The target was a NusA-like transcription elongation factor from the Asgard group, possibly a single domain of the full protein. The site was a surface of helices and loop near its N-terminus.

Target sequence: MKLPICVIDAQTNTLCRKCKQLYREGKISDIDIEISKIIIDASKSSKDLKGISFYSSYELSDVVMVITRKQDVALLSSPEIVDKIKQNTQKEVRFLEKTNNPKKLVESLLDPVPIVNVTTLYLPPFSDKEYKIEIEKKFKGKLPIPEEIIVQTITSVLDTEAYIEFV

Starting antibody Fv: VH: QVQLQQSGAELVRPGTSVKVSCKASGYNFEDSELEWIKQRPGQGLEWIGVIDPEDGDTNYNEKFRVKATLTADKSSSTAYMQLSSLTSDDSAVYFCARFPKFYWGQGTLVTVSA VL: DIVMTQAAPSVPVTPGESVSISCRSSKSLDDTPLGNGLFWFLQRPGQSPQVLIYRASDRASGVPDRFSGSGSGTAFTLRISRVEAEDVGVYYCMQNYDDDDTFGSGTRLEIK

Here is the predicted structure of the unmutated complex.
Amino acid sequence: MKLPICVIDAQTNTLCRKCKQLYREGKISDIDIEISKIIIDASKSSKDLKGISFYSSYELSDVVMVITRKQDVALLSSPEIVDKIKQNTQKEVRFLEKTNNPKKLVESLLDPVPIVNVTTLYLPPFSDKEYKIEIEKKFKGKLPIPEEIIVQTITSVLDTEAYIEFV
Amino acid sequence: QVQLQQSGAELVRPGTSVKVSCKASGYNFEDSELEWIKQRPGQGLEWIGVIDPEDGDTNYNEKFRVKATLTADKSSSTAYMQLSSLTSDDSAVYFCARFPKFYWGQGTLVTVSA
Amino acid sequence: DIVMTQAAPSVPVTPGESVSISCRSSKSLDDTPLGNGLFWFLQRPGQSPQVLIYRASDRASGVPDRFSGSGSGTAFTLRISRVEAEDVGVYYCMQNYDDDDTFGSGTRLEIK
């Protein structure tokens, strides 16, 4: 089992020194810890969960994004886990495959809506990095998730500003 | 079942060093930090420090930073604490414990006698 | 370092009665997403310490429900209802909020 905190920390409800430091640095979040505890509790009655990988999570305005392996989505989508996340956050839950590729991330969020392109921009005067996501105008207002959530997801997961342009 | 088996009592002279061992069983030794605690006769508990067996990283109570050296051997699932430049103030029972102290070793009595 | 204070060095009790043991910290222990960094241990004569309570109020596995913890911030209480002879020993509070763990000085429970 892989968690964003040590497994023993989730089992004992107590952060070790290294995880405390990661928390203070903002590298792990309250939602990362909460989901880790939920998974540990569920694993007491489901041995299949002992092999999963949970990498990170992001609590956005309307949704909690859970970053995992594609093959783990089915096990983690169980009502025992998802319902507890919803109860604790009052938000919907979505699972995403871990990736550093902005195009792959956007494709997974927008499926089945196709994207035209994802372009990396370097903005003057400091060459700040940002992603431009191009979608056909005919899909404006017809996206599977709100534009705000798409931008928040990309900004949080890739630590890079992004915007959508309808072309 | 988780067990921490410590080495036996030590009778040592002032100015020397001693090394106490703590052998772990019943869990994967690398999965959690291992802590050391001192208790002088008739006195309370003092936290000495902690070691991460995965990479050997340590954190010490400042009071013990020069006195104690923590190491771990993954191949034998054993943690060690070395106490240097011993004085009578070092005479105590020393415990190891698995983070966050749900499991304790039986203690090792160290007696420093001239 | 966070100083943990147990003001009472001993507490007498009659078997079957209830007792409370107090602990105070020099800094709030509430700043953790897992709740509170406060532990209670019992050390019986001649034995290693054993954890009774973690996170201020959660009982460790196998600890009877007559042991309960409460409190938040800087003030914490361990309550023992229906005290039994086997409860005799020294009770320590401890914090694991910062990187260095610190223990209180201990409170000895004595049968009167």

All structures and binding outcomes here were computational predictions, with nothing measured in an assay. Numbering runs sequentially along each chain, not by an antibody scheme. Antibody residues are marked heavy or light, and all others belong to the target.

In the starting design, the first lead, acidic residues of CDR-H1 and CDR-H2 paired with target Arg17 and Lys18. CDR-H3 rested on target Thr12 and the Thr14–Cys16 loop, CDR-L1 reached Tyr23, Asp30 and Ile33, and CDR-L3 met Lys20 and Arg24.

Candidate 1, heavy Phe99Ile in CDR-H3, underperformed the start by a wide margin in silico. The phenylalanine had lain against target Thr14, Leu15 and Cys16. With isoleucine the complex could not be placed reliably, suggesting that a smaller, branched side chain could not replace the flat ring.

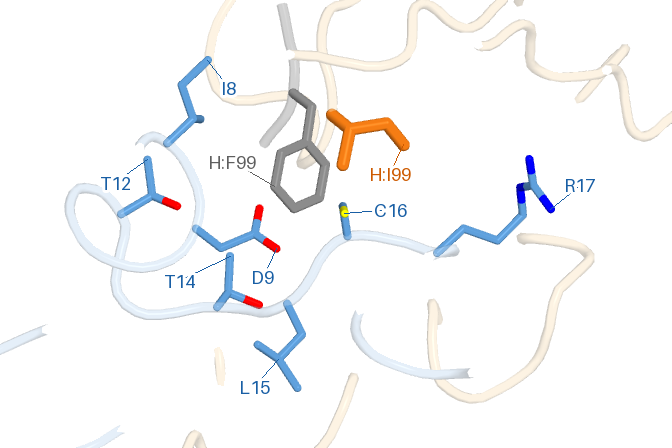
Heavy Phe99Ile near target Thr14, Leu15 and Cys16, with the old side chain gray, the new one orange and target residues blue. Here and below, any dashes link polar atoms that lie close in one sampled model; some don't hold up in repeat predictions, and the text doesn't count them.

Candidate 2 combined light Pro33Ile, Leu34Val and Asn96Phe, and underperformed. In CDR-L1, position 33 kept target Tyr23 but lost Asp30 and Ile33, while the shorter valine gave up Leu15 and Ile33. In CDR-L3, position 96 traded a backbone hydrogen bond to target Lys20 for contact with Thr14. No single mutation could be blamed.

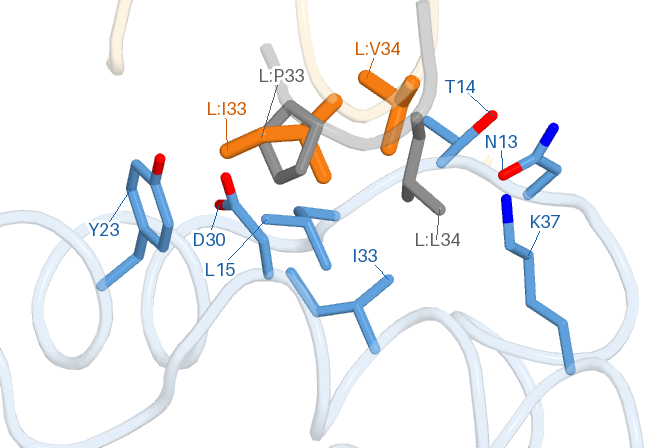
Light Pro33Ile and Leu34Val near target Leu15, Tyr23 and Ile33.

Candidate 3, heavy Thr58Ala in CDR-H2, matched the current lead. The threonine had only grazed target Arg17 and alanine made no lasting contact, so there was probably little to lose.

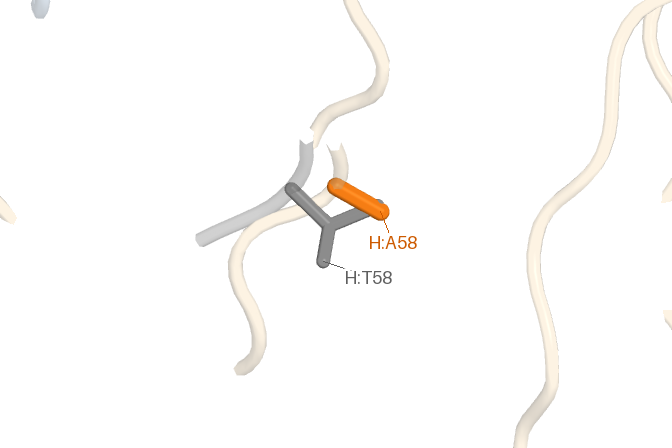
Heavy Thr58Ala, with no target residue close enough to draw.

Candidate 4 carried heavy Lys101Phe with light Pro33Ile and Leu34Val, and came out level. Heavy position 101 in CDR-H3 did not engage the target in either form, and CDR-L1 again lost contacts. The contrast with candidate 2 hinted that light Asn96Phe had been costly, although the heavy mutation might instead have compensated here.

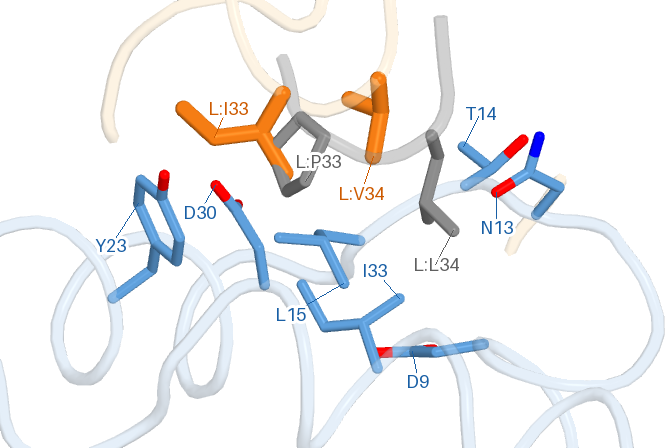
Light Pro33Ile and Leu34Val near target Leu15 and Tyr23.

With light Asp99Leu in CDR-L3, candidate 5 outperformed in silico and became the current lead. Aspartate had touched target Arg17 and formed a salt bridge with Arg24. Leucine gave up that bridge but nestled against Arg17, Lys20, Gln21 and Arg24, and heavy Glu33 gained contacts with Cys16 and Arg17. These long polar side chains have nonpolar stems, and covering them may have been worth more than an exposed charge pair.

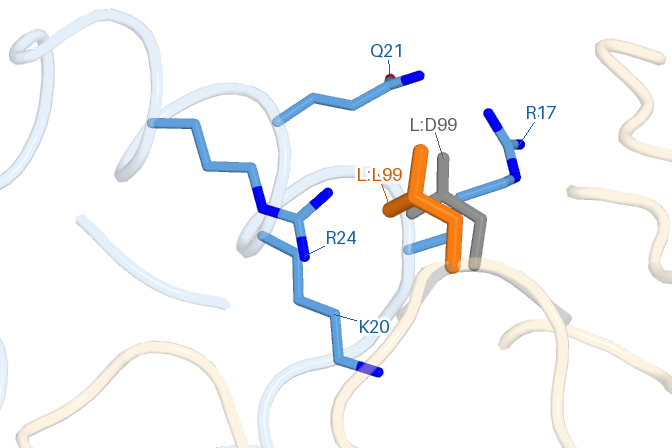
Light Asp99Leu among target Arg17, Lys20, Gln21 and Arg24.

Candidate 6, light Asn36Val in CDR-L1, made no appreciable difference. Neither side chain held a contact with the target.

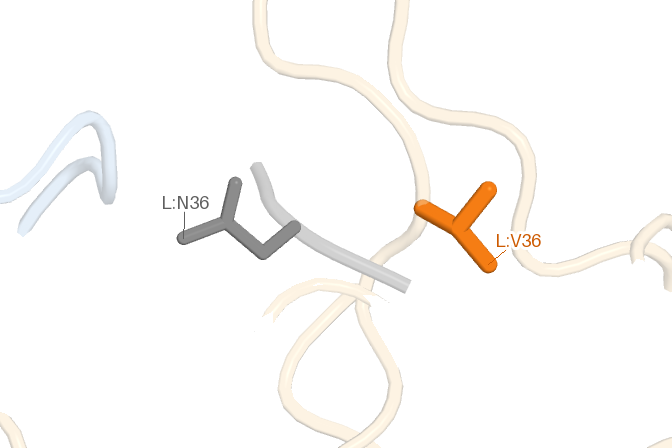
Light Asn36Val, with the old binder laid onto the new pose and no target residue near enough to draw.

Candidate 7 joined light Thr32Gly and Pro33Ile to the reversion light Leu99Asp, and tied with the current lead. Position 32 lost a backbone hydrogen bond to target Tyr23, position 33 moved from Tyr23 and Ile33 to Asp30 and Glu34, and aspartate restored the Arg24 bridge. Hydrogen bonds gained to target Asn13 and Lys20 may have offset the leucine's lost packing. The mutations were not kept.

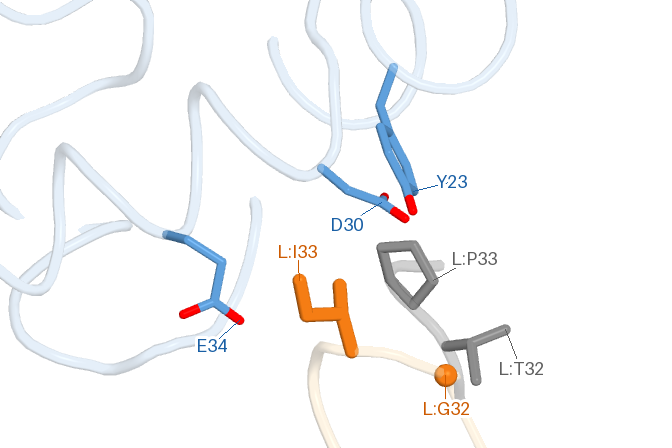
Light Thr32Gly and Pro33Ile near target Tyr23, Asp30 and Glu34, with the old binder laid onto the new pose.

Candidate 8 paired heavy Asn59Tyr with light Pro33Ile and outperformed, so both were carried forward. In CDR-H2, tyrosine touched target Arg17 as asparagine had, but offered a broad ring suited to arginine's flat, charged end. Heavy Val50 also closed in on Arg17. The light isoleucine kept target Ile33 and exchanged Tyr23 for Asp30. This comparison could not divide the credit.

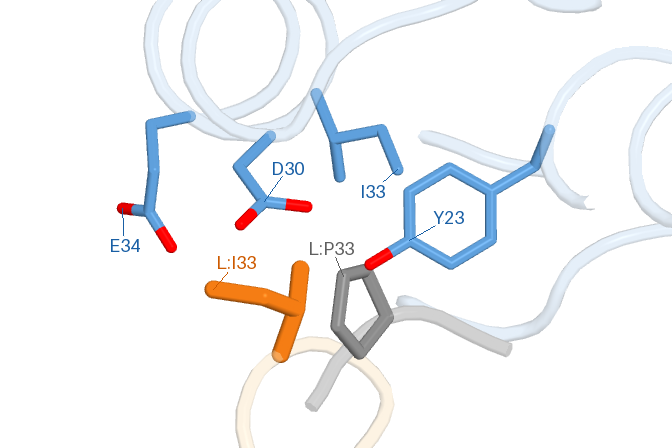
Light Pro33Ile near target Tyr23, Asp30 and Ile33.

Candidate 9, with light Asp31Leu, Gly37Pro and Asp101Asn, outperformed in silico and took over as the current lead. The two CDR-L1 positions had no stable target contact before or after, and the new CDR-L3 asparagine merely brushed Lys20. Elsewhere, heavy Ser32 and Pro100 settled against target Ile8, and light Thr32 hydrogen-bonded to Asp30. A change in loop shape was plausible, but direct contacts did not explain the gain.

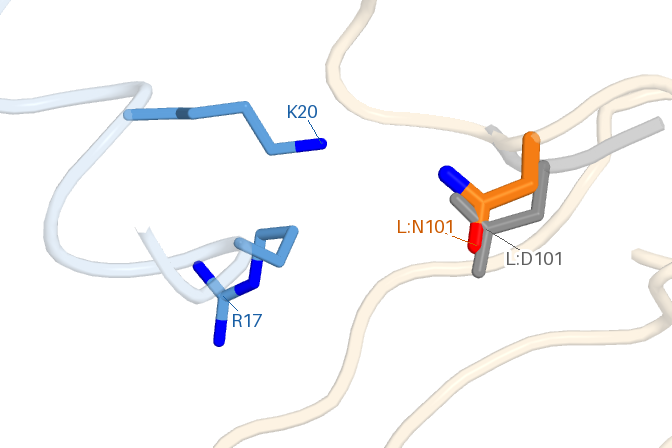
Light Asp101Asn near target Arg17 and Lys20.

Heavy Asp52Asn and Asp57Tyr with light Asn96Ser made up candidate 10, which underperformed badly. The CDR-H2 aspartates had formed salt bridges with target Lys18 and Arg17 respectively. Their replacements only skimmed Lys18 and hydrogen-bonded to Gln21. Serine kept the bonds to target Lys20 but lost one to the Leu15 backbone. Removing two negative charges beside a basic patch was a likely cause, though not an isolated one.

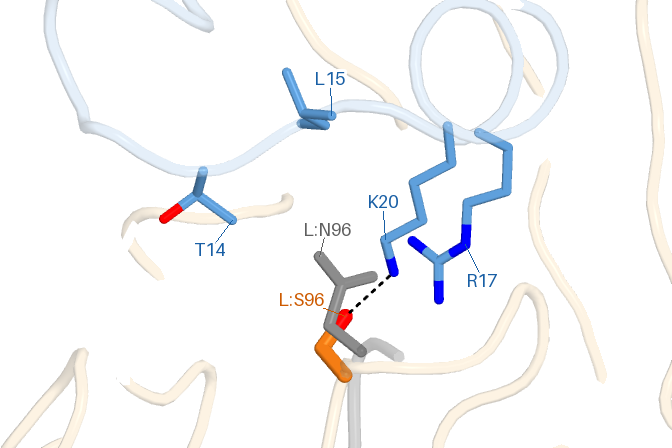
Light Asn96Ser near target Leu15 and Lys20.

Candidate 11 combined heavy Asp31Glu and Tyr59Asn with light Leu99Glu, and fell far below the current lead. Heavy position 31 stayed at the fringe of target Ile8, and heavy 59 still met Arg17, now without a ring. The light glutamate retained only Arg17 from leucine's contacts and formed no salt bridge, despite its complementary charge.

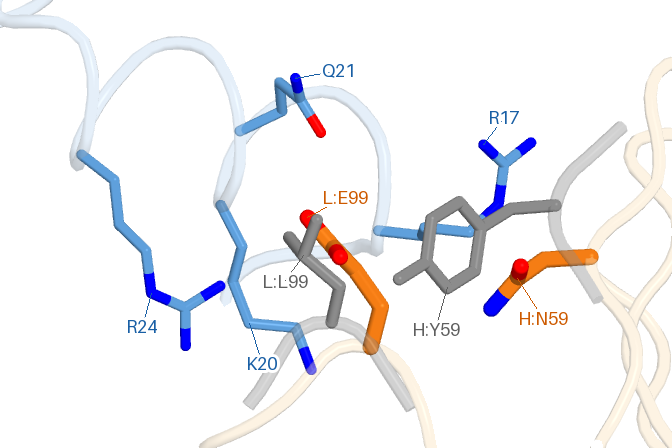
Heavy Tyr59Asn and light Leu99Glu near target Arg17, Lys20, Gln21 and Arg24.

Candidate 12, light Ile33Leu, Phe39Asn and Leu99Ile, also underperformed heavily. Light position 33 slid from target Ile33 toward Glu34 and Lys37, and position 39 in CDR-L1 lost its hold on Thr14. Isoleucine at light 99 touched only Arg17, hinting that leucine's shape mattered as well as its hydrophobicity, although the three effects could not be separated.

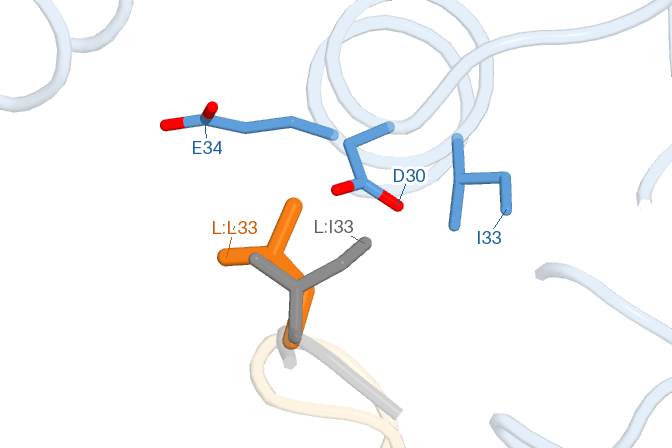
Light Ile33Leu near target Asp30, Ile33 and Glu34.

Candidate 13 made the reversion heavy Tyr59Asn alone and underperformed sharply in silico. Asparagine still reached target Arg17, but heavy Glu33 lost its salt bridge to that residue and its hydrogen bond to the Lys18 backbone. This isolated the tyrosine's value in the current lead, where its ring probably held the arginine in position. The same mutation could have accounted for much of candidate 11's decline.

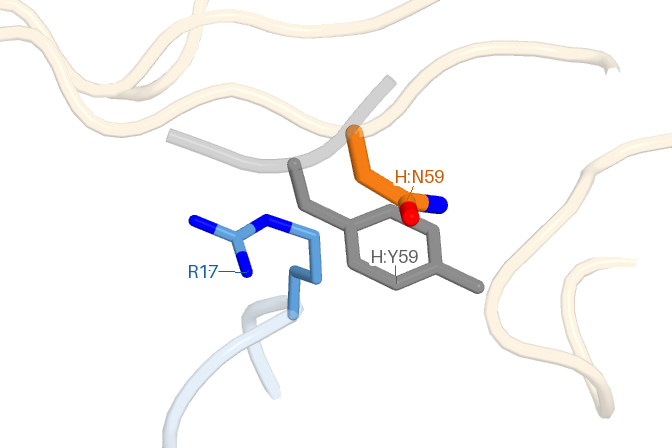
Heavy Tyr59Asn beside target Arg17.

Candidate 14, heavy Glu33Arg with light Asp98Glu, underperformed by a large margin. The CDR-H1 glutamate had touched target Cys16, paired with Arg17 and bonded to the backbones of Arg17 and Lys18. Arginine kept only Cys16, and heavy Asp52 lost Lys18 too. Light position 98 in CDR-L3 dropped its bridge to target Arg24. Charge repulsion was a reasonable suspect, but the second mutation may have contributed.

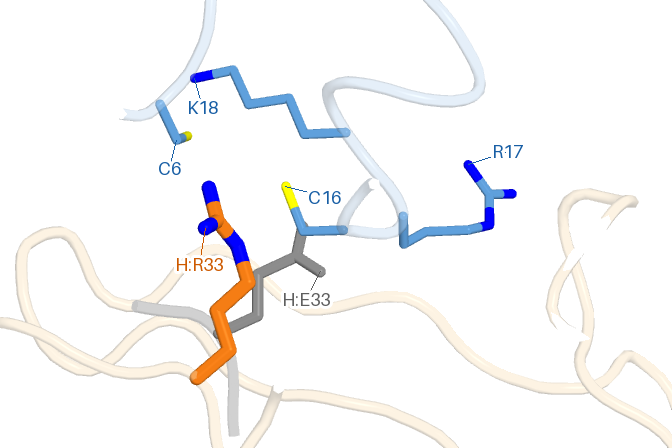
Heavy Glu33Arg near target Cys16, Arg17 and Lys18.

Candidate 15 applied heavy Phe99Ile to the current lead and plainly underperformed. Phenylalanine had spanned target Ile8, Thr14, Leu15 and Cys16, whereas isoleucine reached only Cys16. The fall was smaller than in candidate 1, perhaps because the rest of the interface now gave more support.

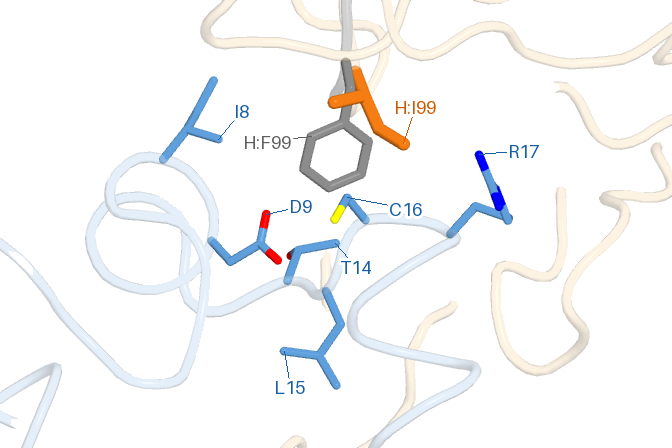
Heavy Phe99Ile near target Ile8, Thr14, Leu15 and Cys16.

Candidate 16, heavy Phe99Trp, performed on a par with the current lead and was not adopted. Tryptophan lost target Ile8 but preserved contact with Thr14, Leu15 and Cys16, and added a hydrogen bond to Asp9. A larger aromatic ring evidently fitted, without a net benefit.

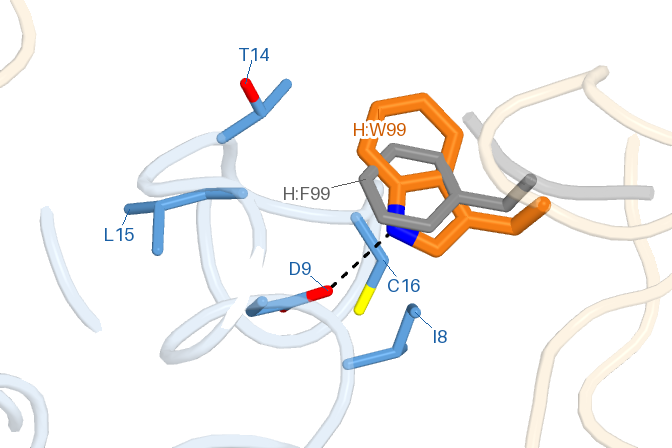
Heavy Phe99Trp near target Asp9, Thr14, Leu15 and Cys16.

Candidate 17, heavy Phe99Met, underperformed severely in silico. Methionine made only glancing contact with target Thr14 and Leu15, losing Ile8 and Cys16. Together with the isoleucine and tryptophan results, this suggested that the loop needed a rigid, flat face, which hydrophobicity alone did not supply.

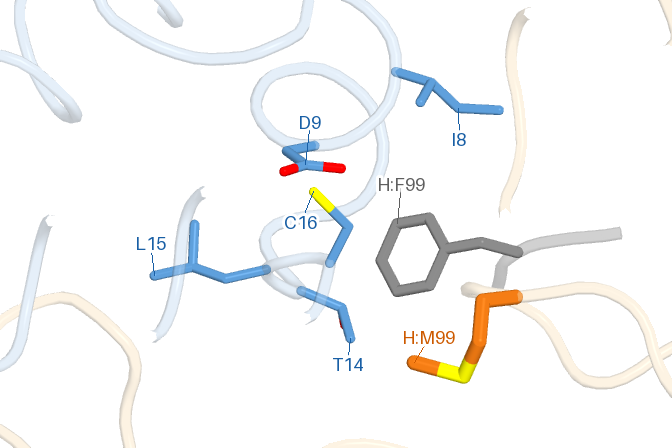
Heavy Phe99Met near target Ile8, Thr14, Leu15 and Cys16.

The best design overall was candidate 9, which far outperformed the start in silico and had a confidently predicted interface. It carried heavy Asn59Tyr and light Asp31Leu, Pro33Ile, Gly37Pro, Asp99Leu and Asp101Asn.

Final Fv: VH: QVQLQQSGAELVRPGTSVKVSCKASGYNFEDSELEWIKQRPGQGLEWIGVIDPEDGDTYYNEKFRVKATLTADKSSSTAYMQLSSLTSDDSAVYFCARFPKFYWGQGTLVTVSA VL: DIVMTQAAPSVPVTPGESVSISCRSSKSLDLTILGNPLFWFLQRPGQSPQVLIYRASDRASGVPDRFSGSGSGTAFTLRISRVEAEDVGVYYCMQNYDLDNTFGSGTRLEIK

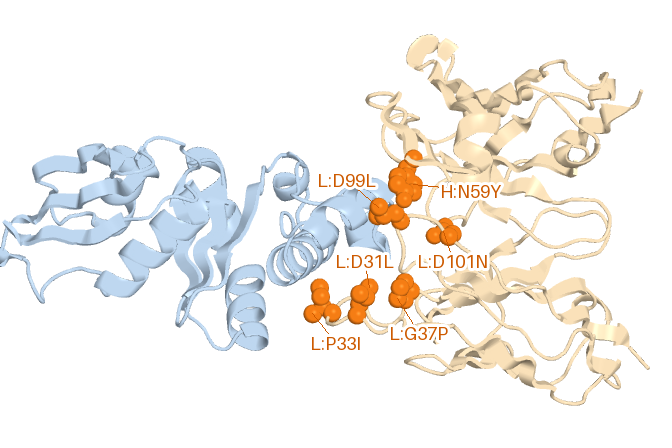
The final complex, with the target pale blue, the binder pale orange and side chains that differ from the start as orange spheres.

For this target, the predictions favored an aromatic ring at heavy 99, phenylalanine or tryptophan, over the Thr14–Cys16 loop, and tyrosine at heavy 59 against target Arg17. They favored leucine at light 99 along the stems of target Arg17, Lys20, Gln21 and Arg24, although aspartate was tolerated alongside CDR-L1 changes. Combined mutations gave less certain support to acidic residues at heavy 33, 52 and 57 around target Arg17 and Lys18, and to light Phe39, Asn96 and Asp98. The changes to avoid, on these predictions, were aliphatic side chains at heavy 99, loss of the ring at heavy 59, and probably neutral or positive replacements for the acids facing the basic patch.